# Fitting a minibinder to a universal stress protein

The surface this binder covers, on a universal stress protein from Cytophagales, has two neighboring parts. One is a helix that displays nonpolar side chains beside an arginine. The other is a strand and its adjoining loop, where backbone groups are available for hydrogen bonds.

Target sequence: MNTHKTILVPTDFCVPSLNILRLALEEITEPRVNVVLLHCHTLDDSITERLFYSPARIIQDLMTDDFDEALSILRNRFENQIGELQIKLFHGHVQSVFDTLLDTLKIDAIYFSKSYRQHLSKRAFSATPYIVNGVIPYYELDLARRETSFERIKLENLFLN

Starting binder, with 63 residues in three helices: MTEAEELERLIRELDRLVEPLGPEGRDALDAMFQMFHPIDDPSNAQRRAFLLEAIAEMERRAQ

In silico complex, binder last:
């Protein structure tokens, strides 16, 4: 049974979005948390396409080598603070479906940034409206003004865009 | 009938049932897909079961 708090952080599968997770991990006081990275991805109206799409294939298609490497570095840096880490997709456009997904995932808190300029492809959309209208507590991080207490040139270079 | 042909038949039937229900039917189907998509690499049997469930739901909404 997993007793750790679970946090949700939106991602666009671009390396700079991982700064949201980094800052969240630096702010949380719990010694260990589970992490869900959420990407909002529309599906074609085609029943065939939706029936034969799997989360794993969509995530594999969106994953770049740079994002995977950056995520690995982040996991290694915070290995004592990160329990399970999952990448999940939201495909709907209905607030109640979003709320149900987060309840199913047992999300305790959401960390996001309104100042982060998301790189949204044709099939991507922003989670922000669903977060602010939802029922799960959320915390807005300021990426532009946040100064880390650690001066790790390598890590900062990885998350620069 | 092959498994692929059966799936195609069910897909066409679902499509036919959803169209006259308009946006509310599409939203209901989207919600069902949201619960189906977490299944990693579903079998054709799981796809068939989902389609039968979705067809039944759309038929209920049409009444």
């Amino acid at each position: 049974m997993n007793t750790h708090k679970t946090i949700l952080v939106p991602t666009d599968f671009c390396v700079p979005s991982l700064n949201i997770l980094r800052l969240a991990l630096e702010e949380i006081t719990e010694p260990r948390v589970n992490v869900v990275l959420l990407h909002c991805h529309t599906l074609d109206d085609s029943i065939t396409e939706r029936l034969f799409y799997s989360p794993a294939r969509i995530i594999q298609d969106l994953m770049t080598d740079d994002f995977d490497e950056a995520l690995s570095i982040l996991r290694n840096r915070f290995e004592n603070q990160i329990g399970e880490l999952q990448i999940k997709l939201f495909h709907g456009h209905v607030q109640s479906v979003f709320d149900t997904l987060l309840d199913t995932l047992k999300i305790d808190a959401i960390y996001f940034s309104k100042s982060y300029r998301q790189h949204l492809s044709k099939r991507a959309f922003s989670a922000t409206p669903y977060i602010v209208n939802g029922v799960i507590p959320y915390y807005e991080l300021d990426l532009a003004r946040r100064e880390t207490s650690f001066e790790r040139i390598k890590l900062e270079n990885l998350f620069l865009n | 009938m092959t498994e692929a042909e059966e799936l195609e038949r069910l897909i066409r039937e679902l499509d036919r049932l959803v169209e006259p229900l308009g946006p509310e039917g599409r939203d209901a189907l989207d919600a069902m897909f949201q619960m189906f998509h977490p299944i990693d690499d579903p079998s054709n049997a799981q796809r068939r079961a989902f389609l039968l469930e979705a067809i039944a739901e759309m038929e209920r909404r049409a009444q």

Every structure here is modelled, and every effect on binding comes from a calculation rather than a measurement.

At the start, the binder's I11, L14, D15 and L29 gather around target I47, while its I11, F33, F36, R47, F50 and L51 surround target L51. Binder Q34 hydrogen-bonds to the backbone of target L89 and H91, and binder D30 forms a salt bridge with target R50. Each trial makes its mutations in the best binder so far, called the reference, and they carry forward only if the calculation favors them.

1. What happens with F to V at position 50? The mutation is predicted to be harmless but brings no gain, so the reference stands. The phenylalanine, on the binder's third helix, rests against target L51, which the smaller valine only grazes. Elsewhere, binder F33 picks up target I47, while contacts with target T48 and L43 drop away. The other side chains around target L51 may make the large ring dispensable.

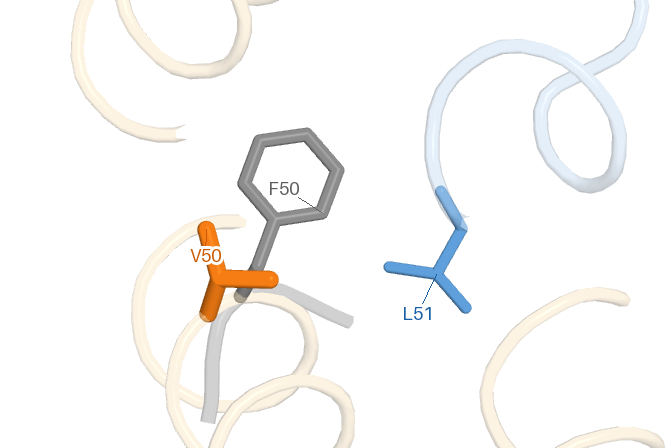
F to V at position 50 beside target L51, with the old side chain in gray, the new one in orange and target residues in blue. These views use one predicted model apiece and draw its polar contacts as dashes; a bond that most other predictions lack is treated as absent in the text.

2. How about D to E at position 15, together with F to H at position 50? Predicted binding is much weaker. In the reference, these binder residues touch target I47 and L51, respectively; the variant cannot be placed reliably. A longer acid or a polar ring might sit poorly against those nonpolar side chains, but their effects cannot be separated.

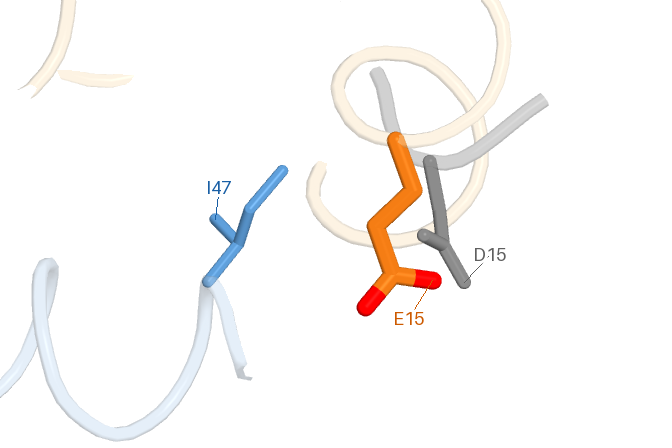
D to E at position 15, next to target I47.

3. What does I to F at position 11 do? It is disfavored by the calculation. The isoleucine, on the binder's first helix, nestles against target I47, T48 and L51, and with phenylalanine no dependable arrangement emerges. Both side chains are hydrophobic, which suggests that shape matters here: a broad, rigid ring may not fit where a compact, branched chain does.

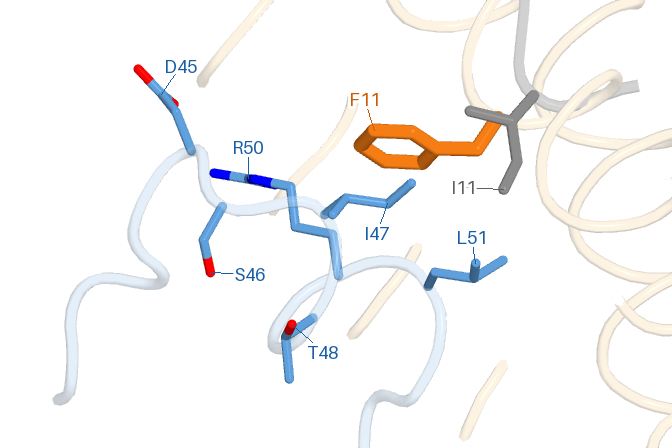
I to F at position 11, with target I47, T48, R50 and L51 among the residues drawn.

4. What comes of D to N at position 30 plus R to M at position 47? The pair is predicted to be harmful, and the binder's placement becomes uncertain. Asparagine lacks the charge that pairs binder D30 with target R50. Binder R47 lies against target L51 and F52 and hydrogen-bonds to the L51 backbone, a bond that a methionine side chain cannot donate. Either mutation could contribute.

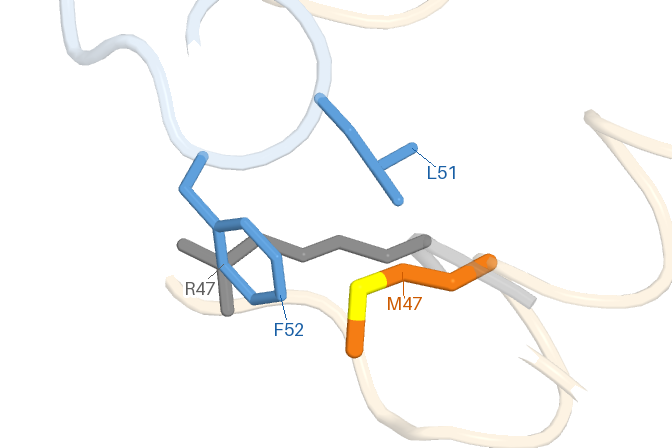
R to M at position 47, beside target L51 and F52.

5. How does the binder respond to L to R at position 14 and F to Y at position 50? Predicted binding is far weaker. The original leucine meets target I47 and the phenylalanine meets target L51, but there is no trustworthy model of the new contacts. Burying a charge or a hydroxyl without a polar partner is generally costly, and either might be the trouble here.

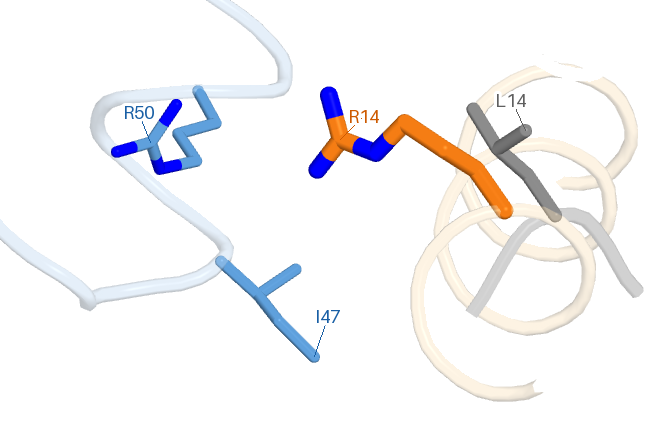
L to R at position 14, near target I47 and R50.

6. What follows from I to S at position 11 with D to Y at position 30? The calculation strongly disfavors the combination and finds no convincing way to seat it. Small, polar serine probably cannot cover target I47, T48 and L51 as isoleucine does. Tyrosine, meanwhile, replaces the acid facing target R50 with a bulky ring that may crowd the interface.

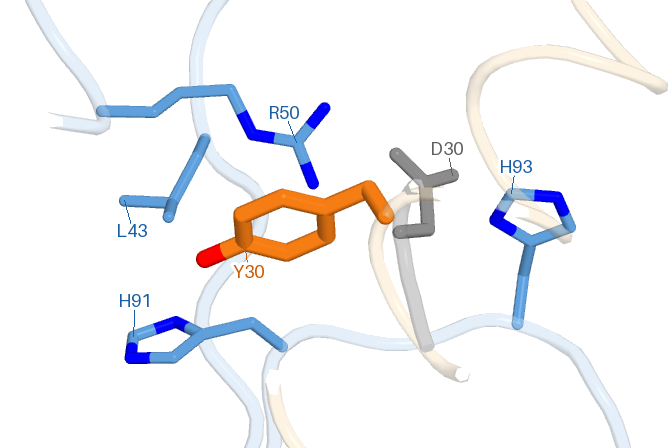
D to Y at position 30, with the variant overlaid on the reference pose near target L43, R50, H91 and H93.

7. What about H to S at position 37? Predicted binding is stronger, and this variant becomes the reference. The histidine, on the binder's second helix, contacts target L43 and H91 and hydrogen-bonds to the backbone of target R50. Serine gives those up and sits against target Y53. The contacts alone do not explain the gain, though a smaller side chain may let the surfaces settle together more comfortably.

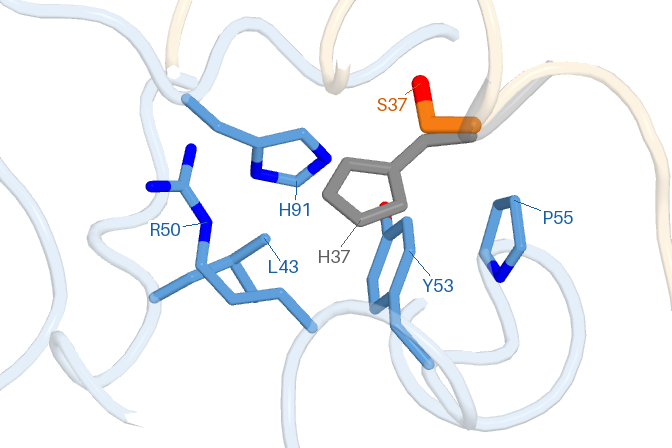
H to S at position 37, among target L43, R50, Y53, P55 and H91.

8. With binder S37 in place, what is the effect of D to R at position 15? It is predicted to be very harmful. The aspartate lies against target I47, whereas the arginine variant has no well-defined position on the target. The mutation reverses the charge and adds length, so repulsion from target R50 and simple crowding are both plausible causes.

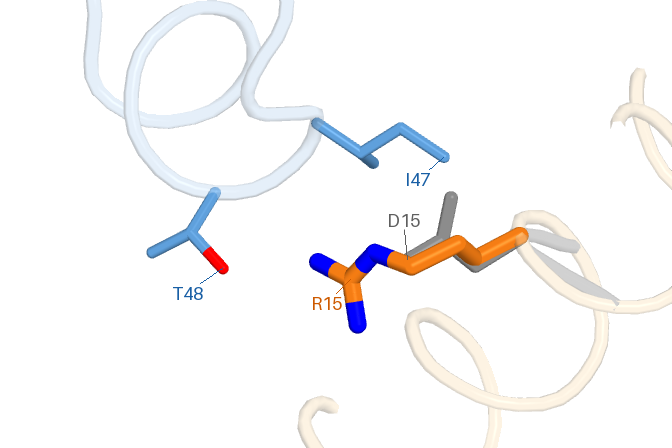
D to R at position 15, superimposed on the reference pose beside target I47 and T48.

9. Does D to E at position 40 make a difference? Predicted binding is essentially unchanged, and the reference keeps its aspartate. This binder loop residue hydrogen-bonds to target S54, while the longer glutamate only brushes target S54, P55 and A56. That bond appears to contribute little, perhaps because water can readily take its place.

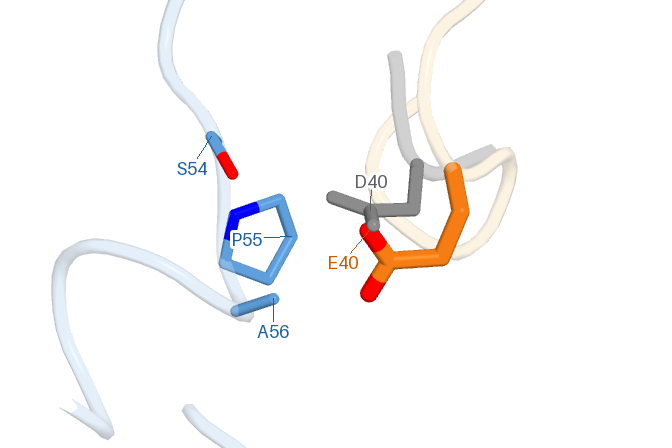
D to E at position 40, alongside target S54, P55 and A56.

10. How do D to F at position 30 and A to Q at position 31 fare together? They are heavily disfavored by the calculation, which yields no reliable complex. In the reference, binder D30 pairs with target R50, and binder A31 just reaches target V97. Both replacements are larger, so this stretch of the second helix may have little room to spare.

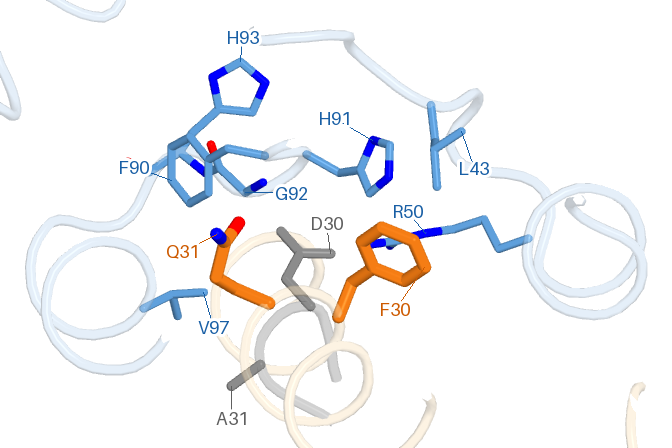
D to F at position 30 and A to Q at position 31, laid over the reference pose near target residues including R50, H91, G92 and V97.

11. What results from I to H at position 11 combined with D to L at position 40? Predicted binding weakens sharply, and the new contacts are unresolved. Histidine brings a polar ring to the spot facing target I47, T48 and L51, and leucine's side chain cannot hydrogen-bond to target S54. The earlier single mutations cast more suspicion on position 11, although this trial does not isolate it.

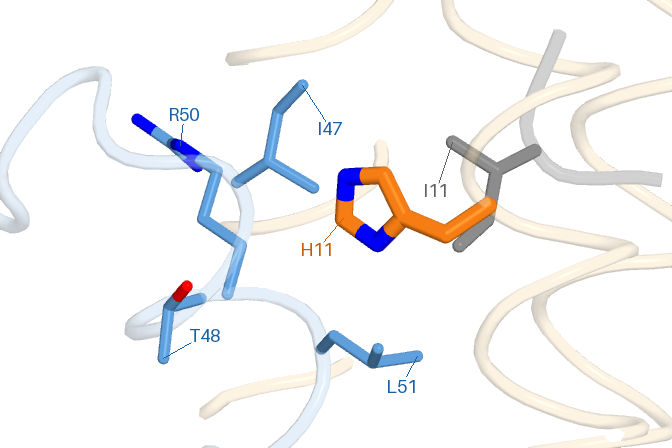
I to H at position 11, facing target I47, T48, R50 and L51.

12. What if D to N at position 30 is paired with D to M at position 40? Predicted binding is weaker. Asparagine holds target R50 with a hydrogen bond in place of the salt bridge, and methionine loses target S54 without finding another lasting partner. Binder I11 also lets go of target T48, binder D27 of target V94, and binder Q34 of the target L89 backbone. These scattered losses suggest a looser fit overall.

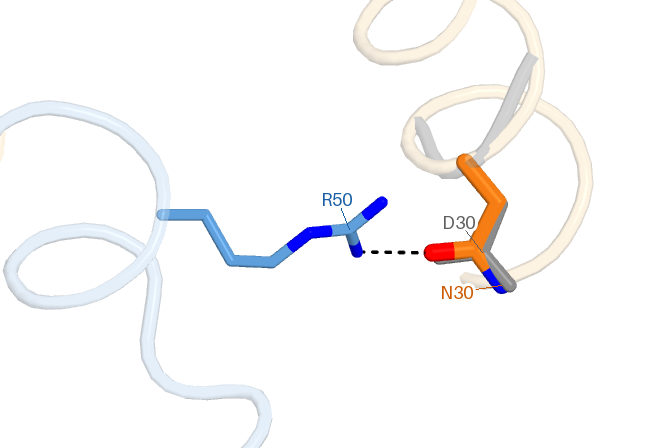
D to N at position 30 beside target R50, with the reference binder overlaid on the new pose.

13. Where do L to Q at position 14 and L to I at position 51 lead? The pair is predicted to be harmful. Glutamine leaves target I47 and only skims target R50, while isoleucine loses the old contact with target L51. The binder shifts: its L7 meets target L51, its I11 trades target T48 for R50, and its D15 takes over the R50 salt bridge from D30. Binder L29 also comes off target I47, and the new contacts apparently cannot repay the lost nonpolar packing.

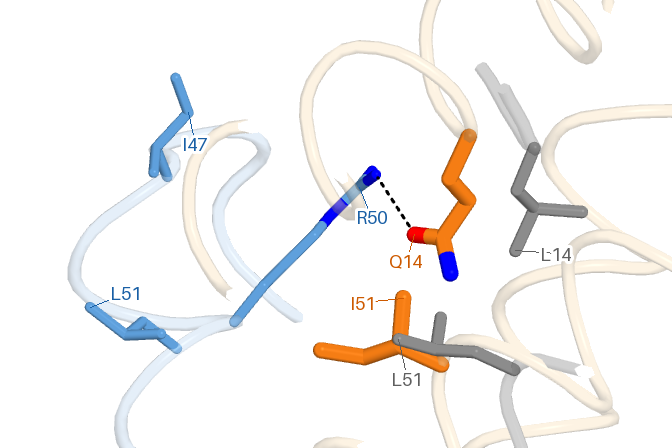
L to Q at position 14 and L to I at position 51, with target I47, R50 and L51.

14. What does the calculation make of F to M at position 33? It strongly disfavors the mutation. The phenylalanine, on the binder's second helix, presses against target R50 and L51, and without it the model settles on no clear binding arrangement. Methionine is also nonpolar, but it is slimmer and more flexible, so the ring's broad, firm face is probably what this spot needs.

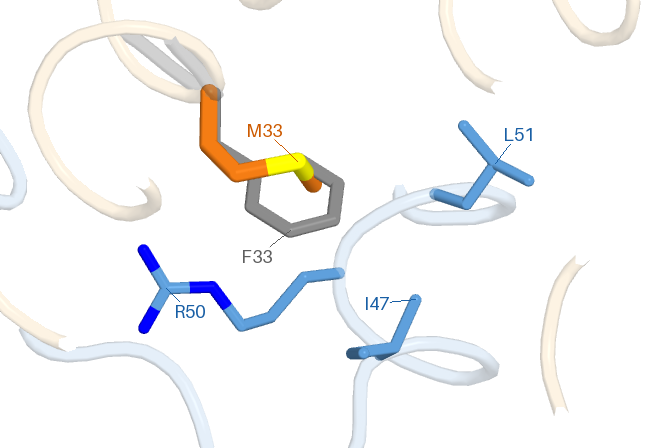
F to M at position 33, near target I47, R50 and L51.

15. And M to K at position 35? Predicted binding is much weaker, with no dependable placement of the binder. The methionine makes only glancing contact with target T100, too little to explain so large an effect. Lysine's charge might be poorly accommodated at the interface, or it might disturb the binder's own packing.

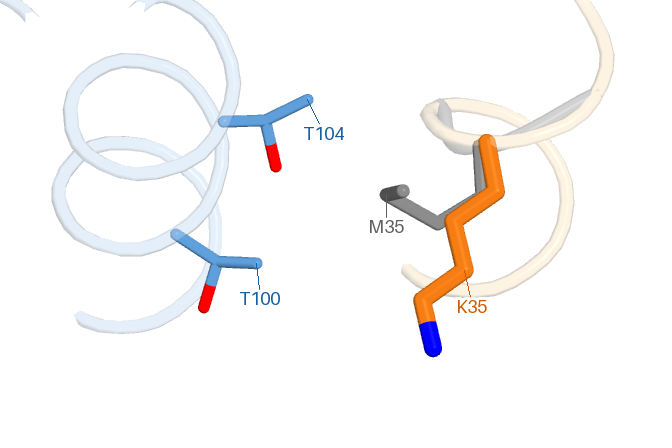
M to K at position 35, overlaid on the reference pose near target T100 and T104.

16. How does P to E at position 38 turn out? It is predicted to be helpful, and E38 joins S37 in the reference. The proline has no consistent contact with the target, whereas glutamate forms a salt bridge with K88 on the target's strand. That charge pair is a likely source of the gain. Removing proline, which lacks a backbone hydrogen-bond donor, may also steady the binder's second helix.

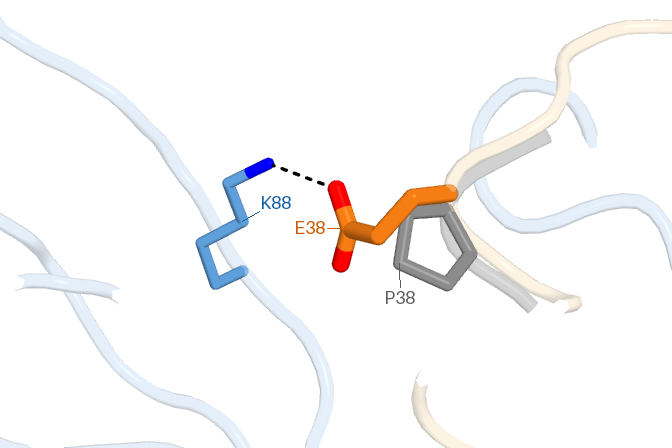
P to E at position 38, beside target K88.

17. What happens with P to A at position 20 and D to A at position 30? The pair is favored by the calculation, and both mutations enter the reference. Position 20, on the binder's first helix, makes no lasting target contact before or after. At position 30, alanine gives up the salt bridge with target R50 and tucks against target G92. A methyl group may suit the close approach that glycine allows, but replacing the proline could also help the helix, so neither mutation earns sole credit.

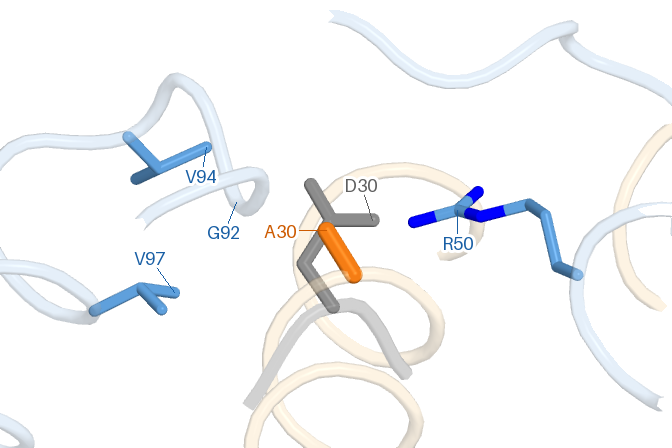
D to A at position 30, with target R50, G92, V94 and V97.

The best design overall carries P to A at position 20, D to A at position 30, H to S at position 37 and P to E at position 38. Its predicted binding is much stronger than that of the starting design, and its interface is modelled with confidence.

Final sequence: MTEAEELERLIRELDRLVEALGPEGRDALAAMFQMFSEIDDPSNAQRRAFLLEAIAEMERRAQ

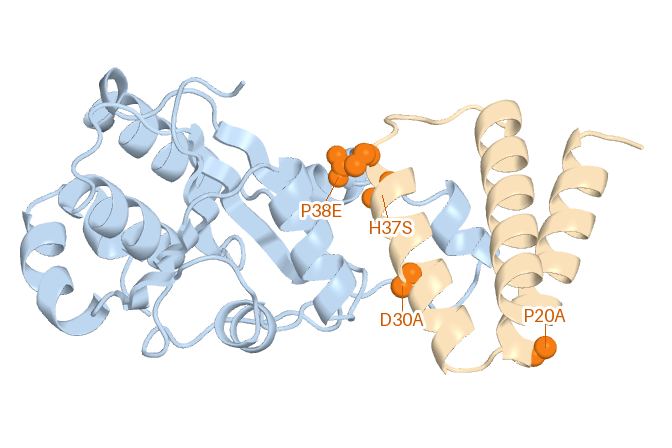
The whole final complex, with the target in pale blue, the binder in pale orange and the side chains that differ from the start as orange spheres.

Against this target, the predictions favor a closely fitted nonpolar cradle for target I47 and L51. Binder I11, L14 and L29 supply branched aliphatic side chains around target I47, and the aromatic F33 spans target I47, R50 and L51. Binder F36, F50 and L51 also enclose target L51, with binder R47 bonding to its backbone. Single mutations most clearly support isoleucine at 11, phenylalanine at 33 and aspartate over arginine at 15, while position 50 tolerates valine and position 40 tolerates glutamate.

Along the target's strand and loops, the predictions favor small residues and well-placed polar groups. In the final model, binder Q34 hydrogen-bonds to the backbone of target L89, H91 and G92. Binder S37 touches target Y53 and bonds to target H91, binder E38 pairs with target K88, and binder A30, tested only alongside A20, sits against target G92.

The mutations to avoid, by these calculations, are a ring at position 11, methionine at 33 and positive charge at 15 or 35. Bulky rings at 30 and polar or charged residues in the cradle also look unfavorable, though that evidence comes only from paired mutations.